# Mutating a minibinder against ribosome hibernation promoting factor

The binder covers a stretch of β-sheet and the neighbouring helix on its target, ribosome hibernation promoting factor from a Saprospiraceae bacterium. The sheet presents hydrophobic side chains and glutamates, while the helix is rich in positive charge.

Target sequence: MKININTVHFTADGKLRDHISEKLNKLVKFYDKLLGVEVFLKLENSGQVKDKIVELEAKLPGKTIFASATDKTFESSLDQAHEIIVRQLKRNKEKLKQAS

Starting 88-residue minibinder, the initial lead: MDPEDLTTRELVELLKRYFRRELLDPKYRSLSPEGMDLFTAAIVDGRISSARSKRIFSLHRAGMSAPSPEEREARLAEIEAELERLLQ

Predicted starting complex, target first:
């Protein structure tokens, strides 16, 4: 499965990049046809405490599903976006089983 | 929220409410977990085509990055138009 991590105007450190990759590589356990995930990490320079944005685009055969979250850390934002993706991968797998 | 329990009109109005709140209310910096979950569930259920969903999310991303309220409102109007097309 292919994981691309994109950053806007900053460099994510290696621990963060490894954490993202490790967490997202486990998504195949919820749907083994998952083709890849595009990750977008953004800093909102607004002075707000919740300024770490994570966007995920999960690529499935024939569709793309999306999740985003903003929080005080990229790790927390990733956890929130990841939870949405996991729920929807399970939903997708269940709908495919019903169709077969 | 399960979109299968919603009429197309109800789905469109709920999604418009979530997108409007996030783009126009400065305390929201991303679509809420509930709004994103509804949007993505609608995609999984086939209620929104892959092409339309990509356009909507691209517009949302552009709106969240927009420097002015006017540009955010323009992106929101485009999102609402895409959602209204579900009512054909």
């Amino acid at each position: 499965m292919k994981i691309n991590i994109n950053t806007v105007h900053f460099t994510a450190d290696g621990k963060l990049r490894d954490h993202i990759s490790e967490k997202l590589n486990k998504l195949v356990k919820f749907y083994d046809k998952l083709l890849g995930v595009e990750v977008f990490l953004k800093l909102e320079n607004s002075g707000q405490v919740k300024d770490k944005i994570v966007e995920l685009e999960a690529k499935l055969p024939g569709k793309t599903i999306f999740a985003s979250a903003t929080d005080k850390t990229f790790e927390s934002s990733l956890d929130q976006a990841h939870e949405i993706i996991v729920r929807q991968l399970k939903r997708n797998k269940e709908k495919l089983k019903q169709a077969s | 929220m399960d979109p299968e329990d919603l009429t197309t009109r109800e789905l469109v109005e709920l999604l418009k409410r979530y997108f409007r709140r996030e783009l126009l209310d400065p305390k929201y910096r991303s679509l809420s977990p509930e709004g994103m979950d509804l949007f993505t569930a609608a995609i999984v259920d086939g209620r929104i085509s892959s092409a339309r969903s990509k356009r909507i999310f691209s517009l949302h991303r552009a709106g969240m990055s927009a420097p002015s309220p006017e540009e955010r409102e323009a992106r929101l109007a485009e999102i609402e138009a895409e959602l209204e097309r579900l009512l054909q």

All structures and outcomes here come from computer prediction, and none was measured in a laboratory. Mutations always refer to the binder.

## p.Val44Ile

Problem: Val44, in binder helix 2, rests against target Arg91 and Asn92, and its backbone hydrogen-bonds to Lys63. What does isoleucine do?

Solution: The prediction hardly moves, so valine stays. Ile44 adds target Ile65 and Gln88 but loses the hydrogen bond, possibly an even trade.

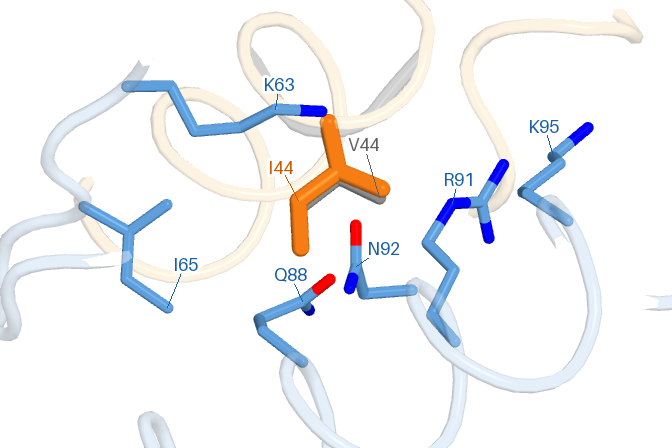
p.Val44Ile, with the old side chain gray, the new one orange, and target residues including Ile65, Gln88 and Asn92 blue. Only one of the repeated predictions is pictured each time, with dashes for its possible hydrogen bonds; a bond that most other predictions lack is treated as absent in the text.

## p.Met36Phe and p.Thr40Ser

Problem: In helix 2, Met36 touches target Phe66 and Ala67, while Thr40 meets target Ile65 and Gln88 and hydrogen-bonds to the Phe66 backbone. How do phenylalanine and serine compare?

Solution: They come out level in the prediction and are not kept. Phe36 also reaches target Ser68, and serine's hydroxyl preserves the hydrogen bond, which may explain the tolerance.

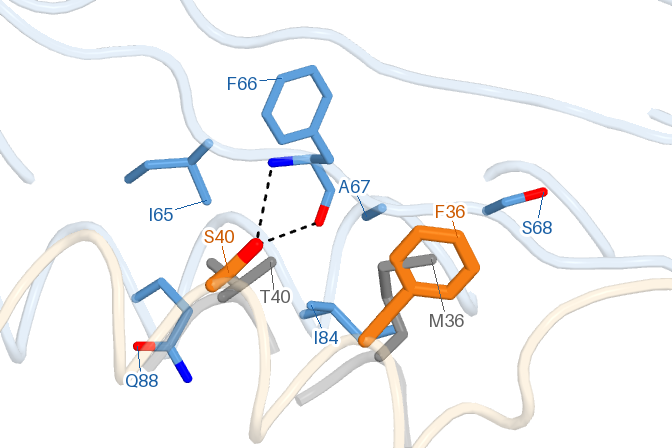
p.Met36Phe and p.Thr40Ser beside target Ile65, Phe66 and Ser68.

## p.Leu31Phe

Problem: Binder loop residue Leu31 only grazes target Ser68. Does an aromatic ring matter here?

Solution: Predicted binding is about the same, and the current lead stands. Phe31 likewise skims Ser68, probably too peripheral for its ring to count.

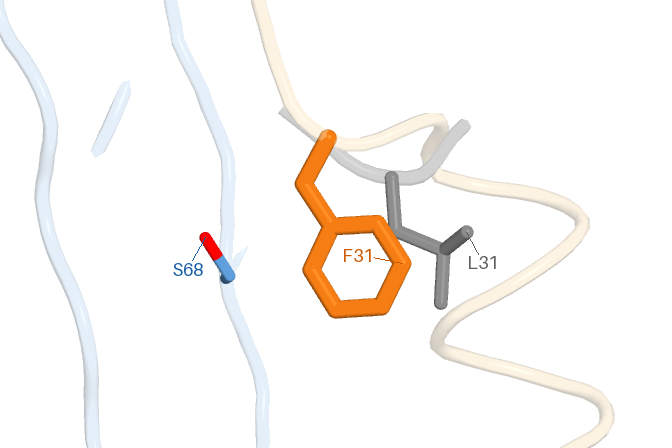
p.Leu31Phe near target Ser68.

## p.Ile43Val, p.Val44Pro and p.Arg61Tyr

Problem: Binder Ile43 lies on target Phe66, and binder Val44 on target Arg91 and Asn92. Arg61, in helix 3, forms salt bridges with target Glu55 and Glu57. What if all three change?

Solution: This design is predicted to bind far worse and is dropped. The model cannot place it reliably. Proline may disrupt helix 2, but its effect is not isolated.

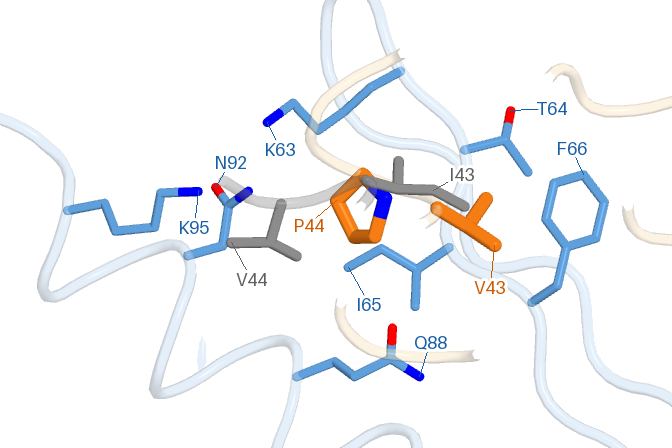
p.Val44Pro and p.Ile43Val with target Lys63, Phe66 and Asn92.

## p.Val44Phe

Problem: Binder Val44 sits among target Lys63, Arg91 and Asn92. How does phenylalanine fare there?

Solution: It comes out behind in the prediction, so valine remains. The ring reaches target Leu60, Ile65 and Gln88, but the backbone hydrogen bond and Arg91 contact disappear. Since isoleucine is tolerated, the site may accept only modest extra bulk.

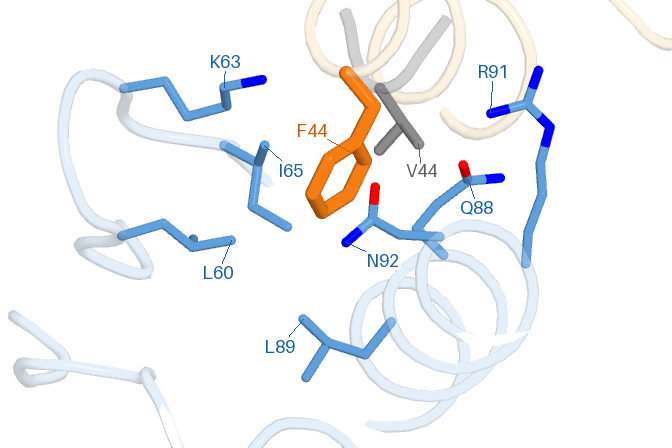
p.Val44Phe among target Leu60, Lys63, Ile65 and Gln88.

## p.Ser30Pro

Problem: Ser30, in the binder loop, hydrogen-bonds to target Thr70. What follows from proline?

Solution: The model sees little difference, and serine is retained. Pro30 gives up the bond and merely brushes target Lys50, suggesting that the bond contributes little.

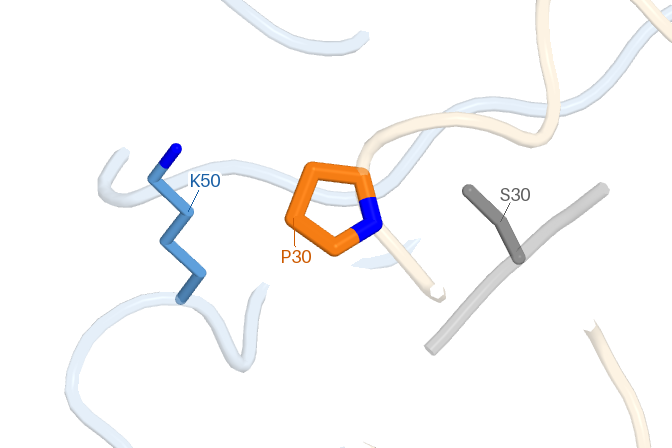
p.Ser30Pro near target Lys50, with the old binder laid onto the new pose.

## p.Arg29Tyr and p.Phe57Trp

Problem: Binder loop residue Arg29 forms a salt bridge with target Glu44, and Phe57 in helix 3 contacts target Glu55 and Phe66. What do tyrosine and tryptophan bring?

Solution: The design is predicted to bind better and becomes the current lead. Tyr29 lies against target Glu44, Gln48 and Ile53 and hydrogen-bonds to Ser46 and Gln48. Trp57 keeps the old contacts and adds a hydrogen bond to target Glu57. Both rings combine packing with a polar group, and either could be responsible.

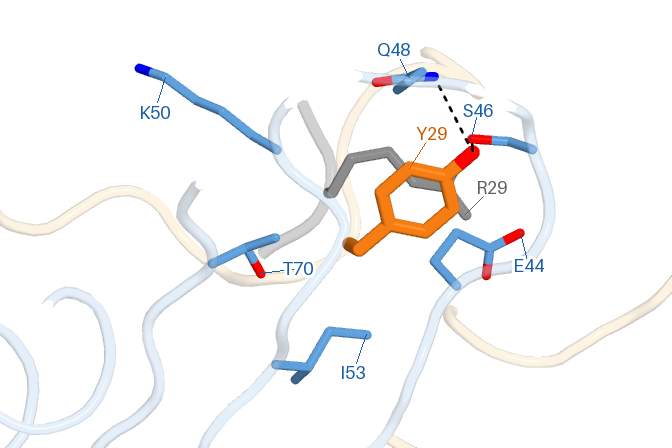
p.Arg29Tyr with target Glu44, Ser46, Gln48 and Ile53.

## p.Ser30Arg, p.Thr40Asn and p.Arg61Met

Problem: Binder Ser30 now touches target Ser68, Ala69 and Thr70, and binder Thr40 bonds to the target's Phe66 backbone. Binder Arg61 pairs with target Glu55 and Glu57 but sits near Lys42. How does this combination fare?

Solution: It comes out ahead in the prediction, and all three mutations carry forward. Arg30 forms a salt bridge with target Glu44, Asn40 keeps the backbone bond, and Met61 rests on target Glu55 without salt bridges. The new charge pair or reduced repulsion from target Lys42 may help.

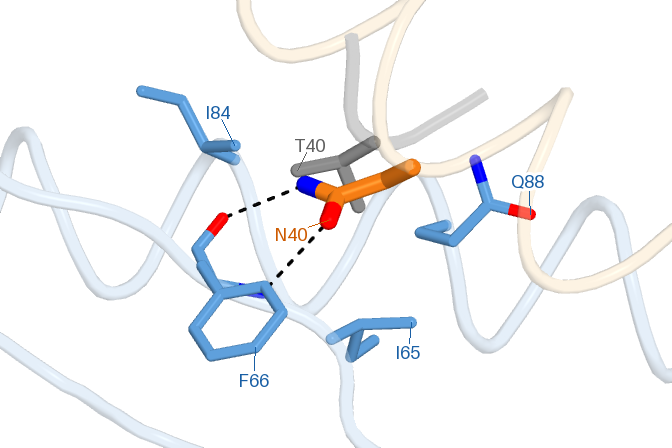
p.Thr40Asn beside target Ile65, Phe66 and Gln88.

## p.Glu4Asp, p.Asp45Glu and p.Ser50Phe

Problem: Binder loop residue Glu4 pairs with target Lys95, and Asp45 in helix 2 with target Arg91 and Lys95. Ser50, in helix 3, skims target Gly62 through Thr64. What happens when the acids swap and serine becomes phenylalanine?

Solution: Binding is less likely, by the model, and the current lead holds. Both acids still reach target Lys95 and Phe50 meets target Lys63, but binder Glu45 and Ala41 lack contact with target Arg91, a plausible cost.

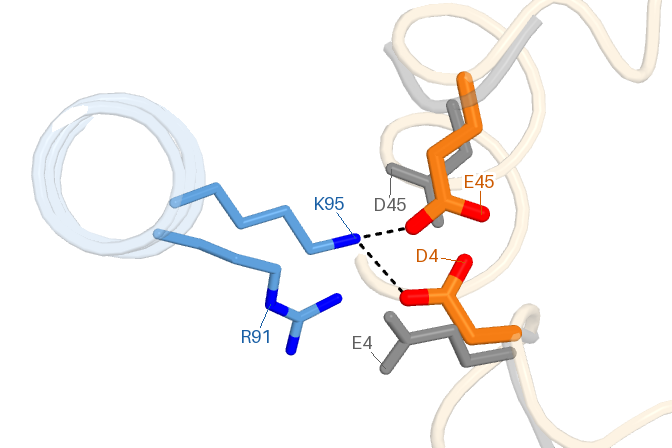
p.Asp45Glu and p.Glu4Asp with target Arg91 and Lys95.

## p.Phe39Ile, p.Val44Phe and p.Ser65Trp

Problem: In helix 2, Phe39 leans on target Phe66, and Val44 contacts target Lys63, Gln88 and Asn92. Binder Ser65 has no consistent partner. What do these hydrophobic replacements do?

Solution: The design falls far behind in the prediction and is discarded. Trp65 finds target Lys42 and Ile53, and Phe44 adds target Leu60 and Ile65, but Ile39 loses target Phe66. That loss may compound the penalty seen earlier for Phe44 alone.

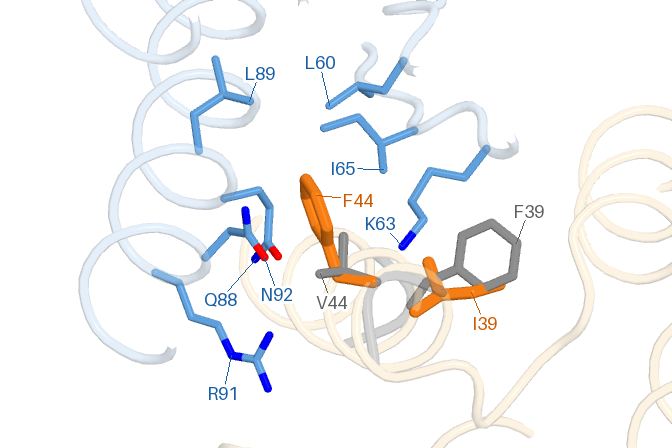
p.Val44Phe and p.Phe39Ile with target Leu60, Lys63 and Ile65.

## p.Ser53His, p.Lys54Arg and p.Met61Phe

Problem: In helix 3, Ser53 and Lys54 lightly touch target Thr64 and Phe66, while Met61 contacts target Glu55. How do larger side chains compare?

Solution: They are predicted to bind worse and are not adopted. His53 and Arg54 both engage target Thr64 and Phe66, Arg54 pairs with target Glu57 near the like-charged Lys59, and Phe61 stays on target Glu55. Binder Phe39 and Ile43 lose target Phe66, so the newcomers may displace more useful packing.

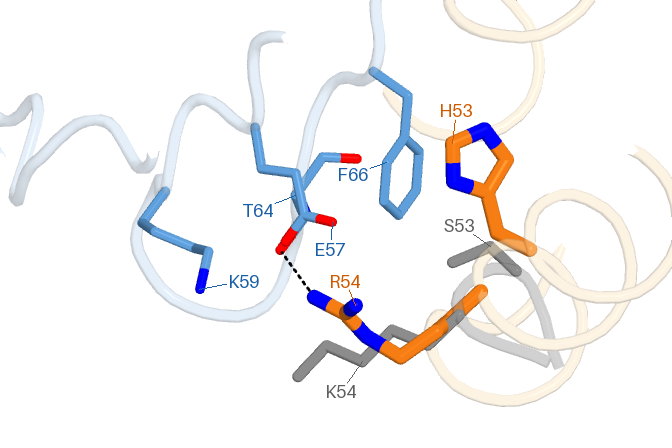
p.Lys54Arg and p.Ser53His with target Glu57, Lys59, Thr64 and Phe66.

## p.Glu4Asp

Problem: Binder Glu4 forms a salt bridge with target Lys95. What does shortening it do on its own?

Solution: Predicted binding is essentially unchanged, and glutamate stays. Asp4 keeps the bridge, so the earlier setback involving this mutation probably depends on p.Asp45Glu, p.Ser50Phe or both.

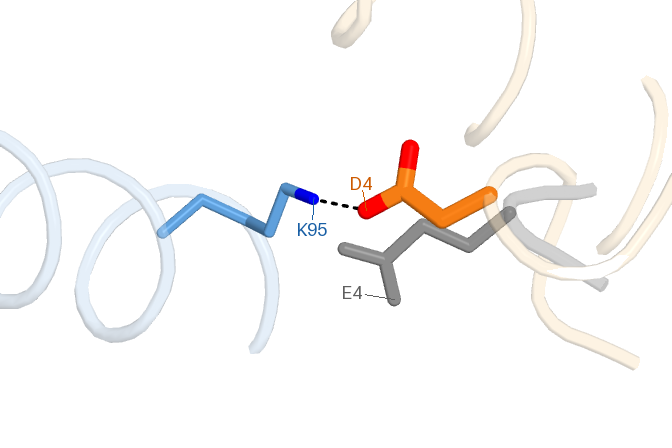
p.Glu4Asp beside target Lys95.

## p.Ile43Val and p.Val44Asp

Problem: Binder Ile43 touches target Phe66, and binder Val44 lies against target Gln88 and Asn92. What comes of trimming one and making the other acidic?

Solution: By the model, this design is far less likely to bind, and it is set aside. Asp44 gains salt bridges to target Lys63 and Arg91, while Val43 loses target Phe66. The bridges may not repay the lost packing and the cost of stripping water from a charge.

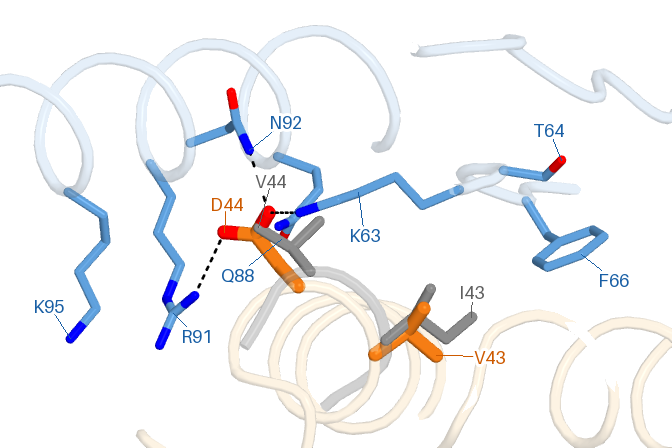
p.Val44Asp and p.Ile43Val with target Lys63, Phe66 and Arg91.

## p.Leu31Pro

Problem: Leu31, in the binder loop, makes only glancing contact with target Ser68. What does proline change?

Solution: Predicted binding improves, making this the current lead. Pro31 still scarcely meets target Ser68, though binder Met61 now touches it. The contacts explain little; proline may stiffen the loop in a suitable shape.

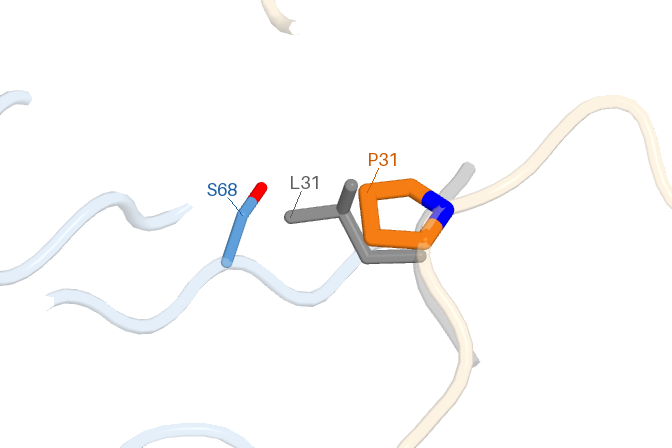
p.Leu31Pro near target Ser68.

## p.Met36Leu and p.Asn40Val

Problem: Binder Met36 spans target Ala67, Ser68 and Ile84, while binder Asn40 hydrogen-bonds to the target's Phe66 backbone. How do branched hydrophobic residues fare?

Solution: They come out far behind in the prediction, leaving the current lead in place. The binder shifts, with both residues against target Arg87 and binder Phe39 off target Phe66. Valine's side chain cannot make the hydrogen bond shared by threonine, serine and asparagine, a likely factor, though leucine may contribute.

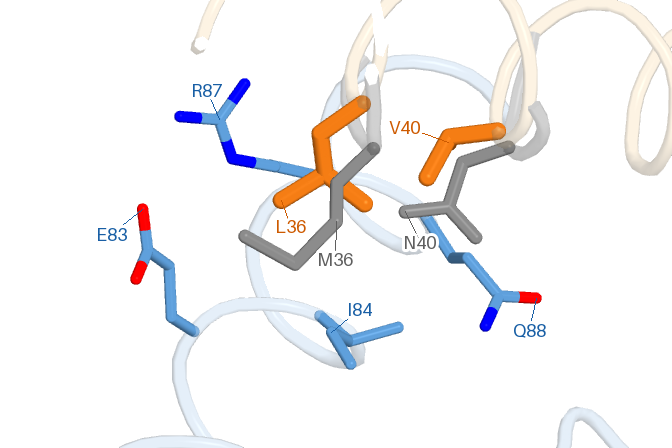
p.Asn40Val and p.Met36Leu near target Arg87 and Gln88, with the old binder laid onto the new pose.

## p.Arg30Thr, p.Pro33Ser and p.Ala41Ile

Problem: Binder Arg30 pairs with target Glu44 and touches Thr70. In helix 2, Pro33 meets target Ile84 and Ala41 meets target Arg91. What results from replacing them?

Solution: The model predicts worse binding, so none is kept. Ser33 and Ile41 retain their partners, but Thr30 loses the salt bridge, and binder Asp2 loses its own to target Arg91. These missing charge pairs may be the cause.

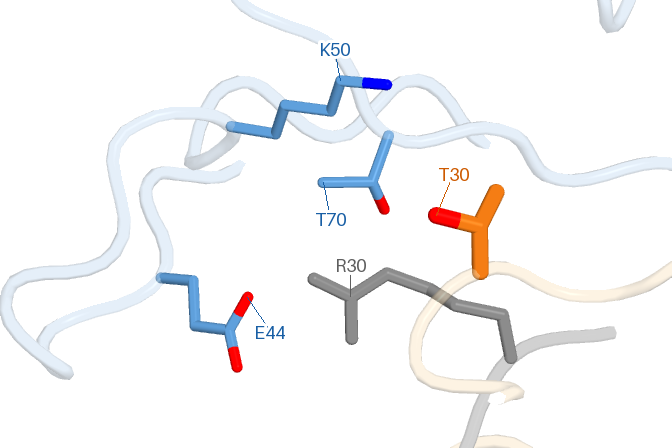
p.Arg30Thr with target Glu44, Lys50 and Thr70.

## p.Glu4Ser and p.Asp37Glu

Problem: Binder Glu4 pairs with target Lys95, and Asp37 in helix 2 with target Arg87. What if one loses its charge and the other lengthens?

Solution: The prediction is about even, and the current lead continues. Glu37 keeps its bridge, while Ser4 makes no lasting contact. The lost bridge seems dispensable, perhaps because binder Asp45 also pairs with target Lys95.

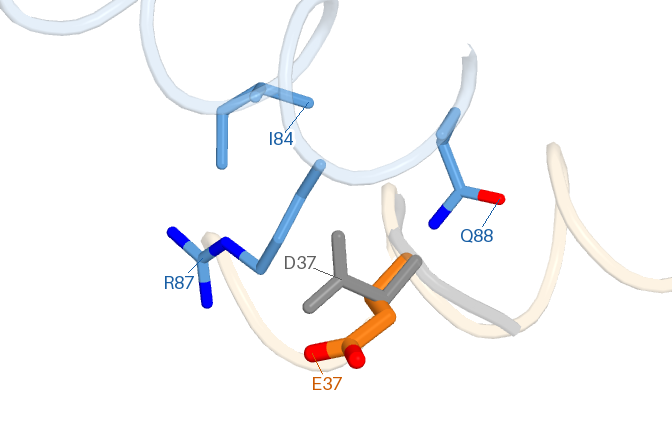
p.Asp37Glu beside target Ile84, Arg87 and Gln88.

## p.Ile43Lys

Problem: Ile43, in helix 2, sits against target Phe66. How does lysine compare?

Solution: It is predicted to bind far worse, and isoleucine stays. Lys43 still touches target Phe66 and hydrogen-bonds to the Thr64 backbone, but placing a charge in this hydrophobic patch probably costs more than the bond returns.

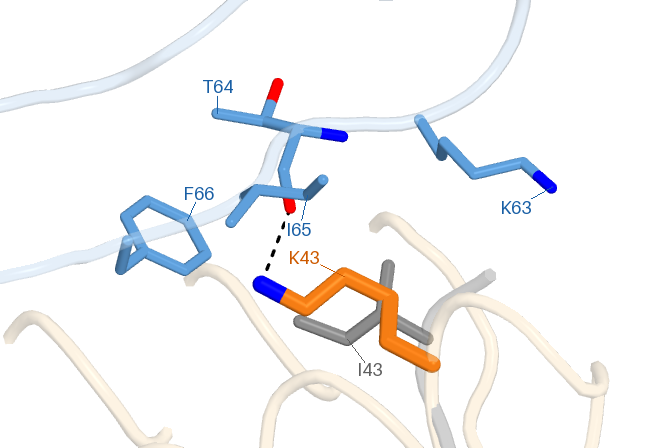
p.Ile43Lys with target Thr64 and Phe66.

## What this target wants

The best design overall is the one made by p.Leu31Pro, which also carries p.Arg29Tyr, p.Ser30Arg, p.Thr40Asn, p.Phe57Trp and p.Arg61Met. It is predicted to bind far better than the start, with a confidently modelled interface.

Final sequence: MDPEDLTTRELVELLKRYFRRELLDPKYYRPSPEGMDLFNAAIVDGRISSARSKRIWSLHMAGMSAPSPEEREARLAEIEAELERLLQ

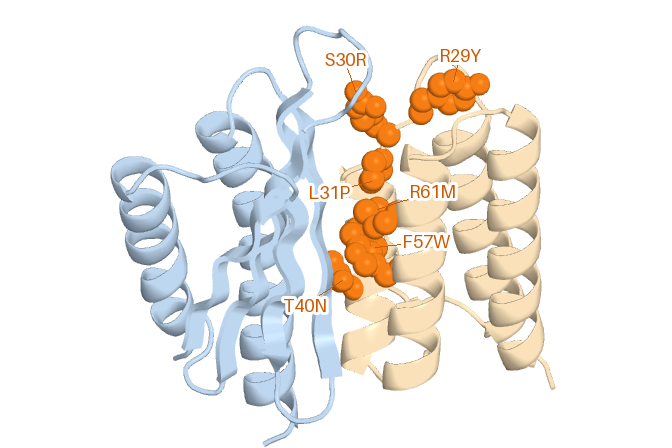
The final complex, with the target pale blue, the binder pale orange and side chains that differ from the start as orange spheres.

The predictions favor hydrophobic cover for target Phe66, supplied by binder Phe39, Ile43 and Trp57. Alongside, they favor a small polar residue at binder position 40 that bonds to the target backbone, and valine or isoleucine at 44.

Around this core, the preferred designs match charges: binder Asp2, Asp37 and Asp45 face the target's basic helix, and binder Arg30 faces target Glu44. Binder Pro31 is the only mutation with a predicted benefit shown on its own, as the others arrive in groups.

The predictions argue against lysine at binder position 43 and phenylalanine at 44. Less directly, they also disfavor proline or aspartate at 44, losing the hydrogen bond at 40, and gaining new contacts at the expense of the existing packing around target Phe66.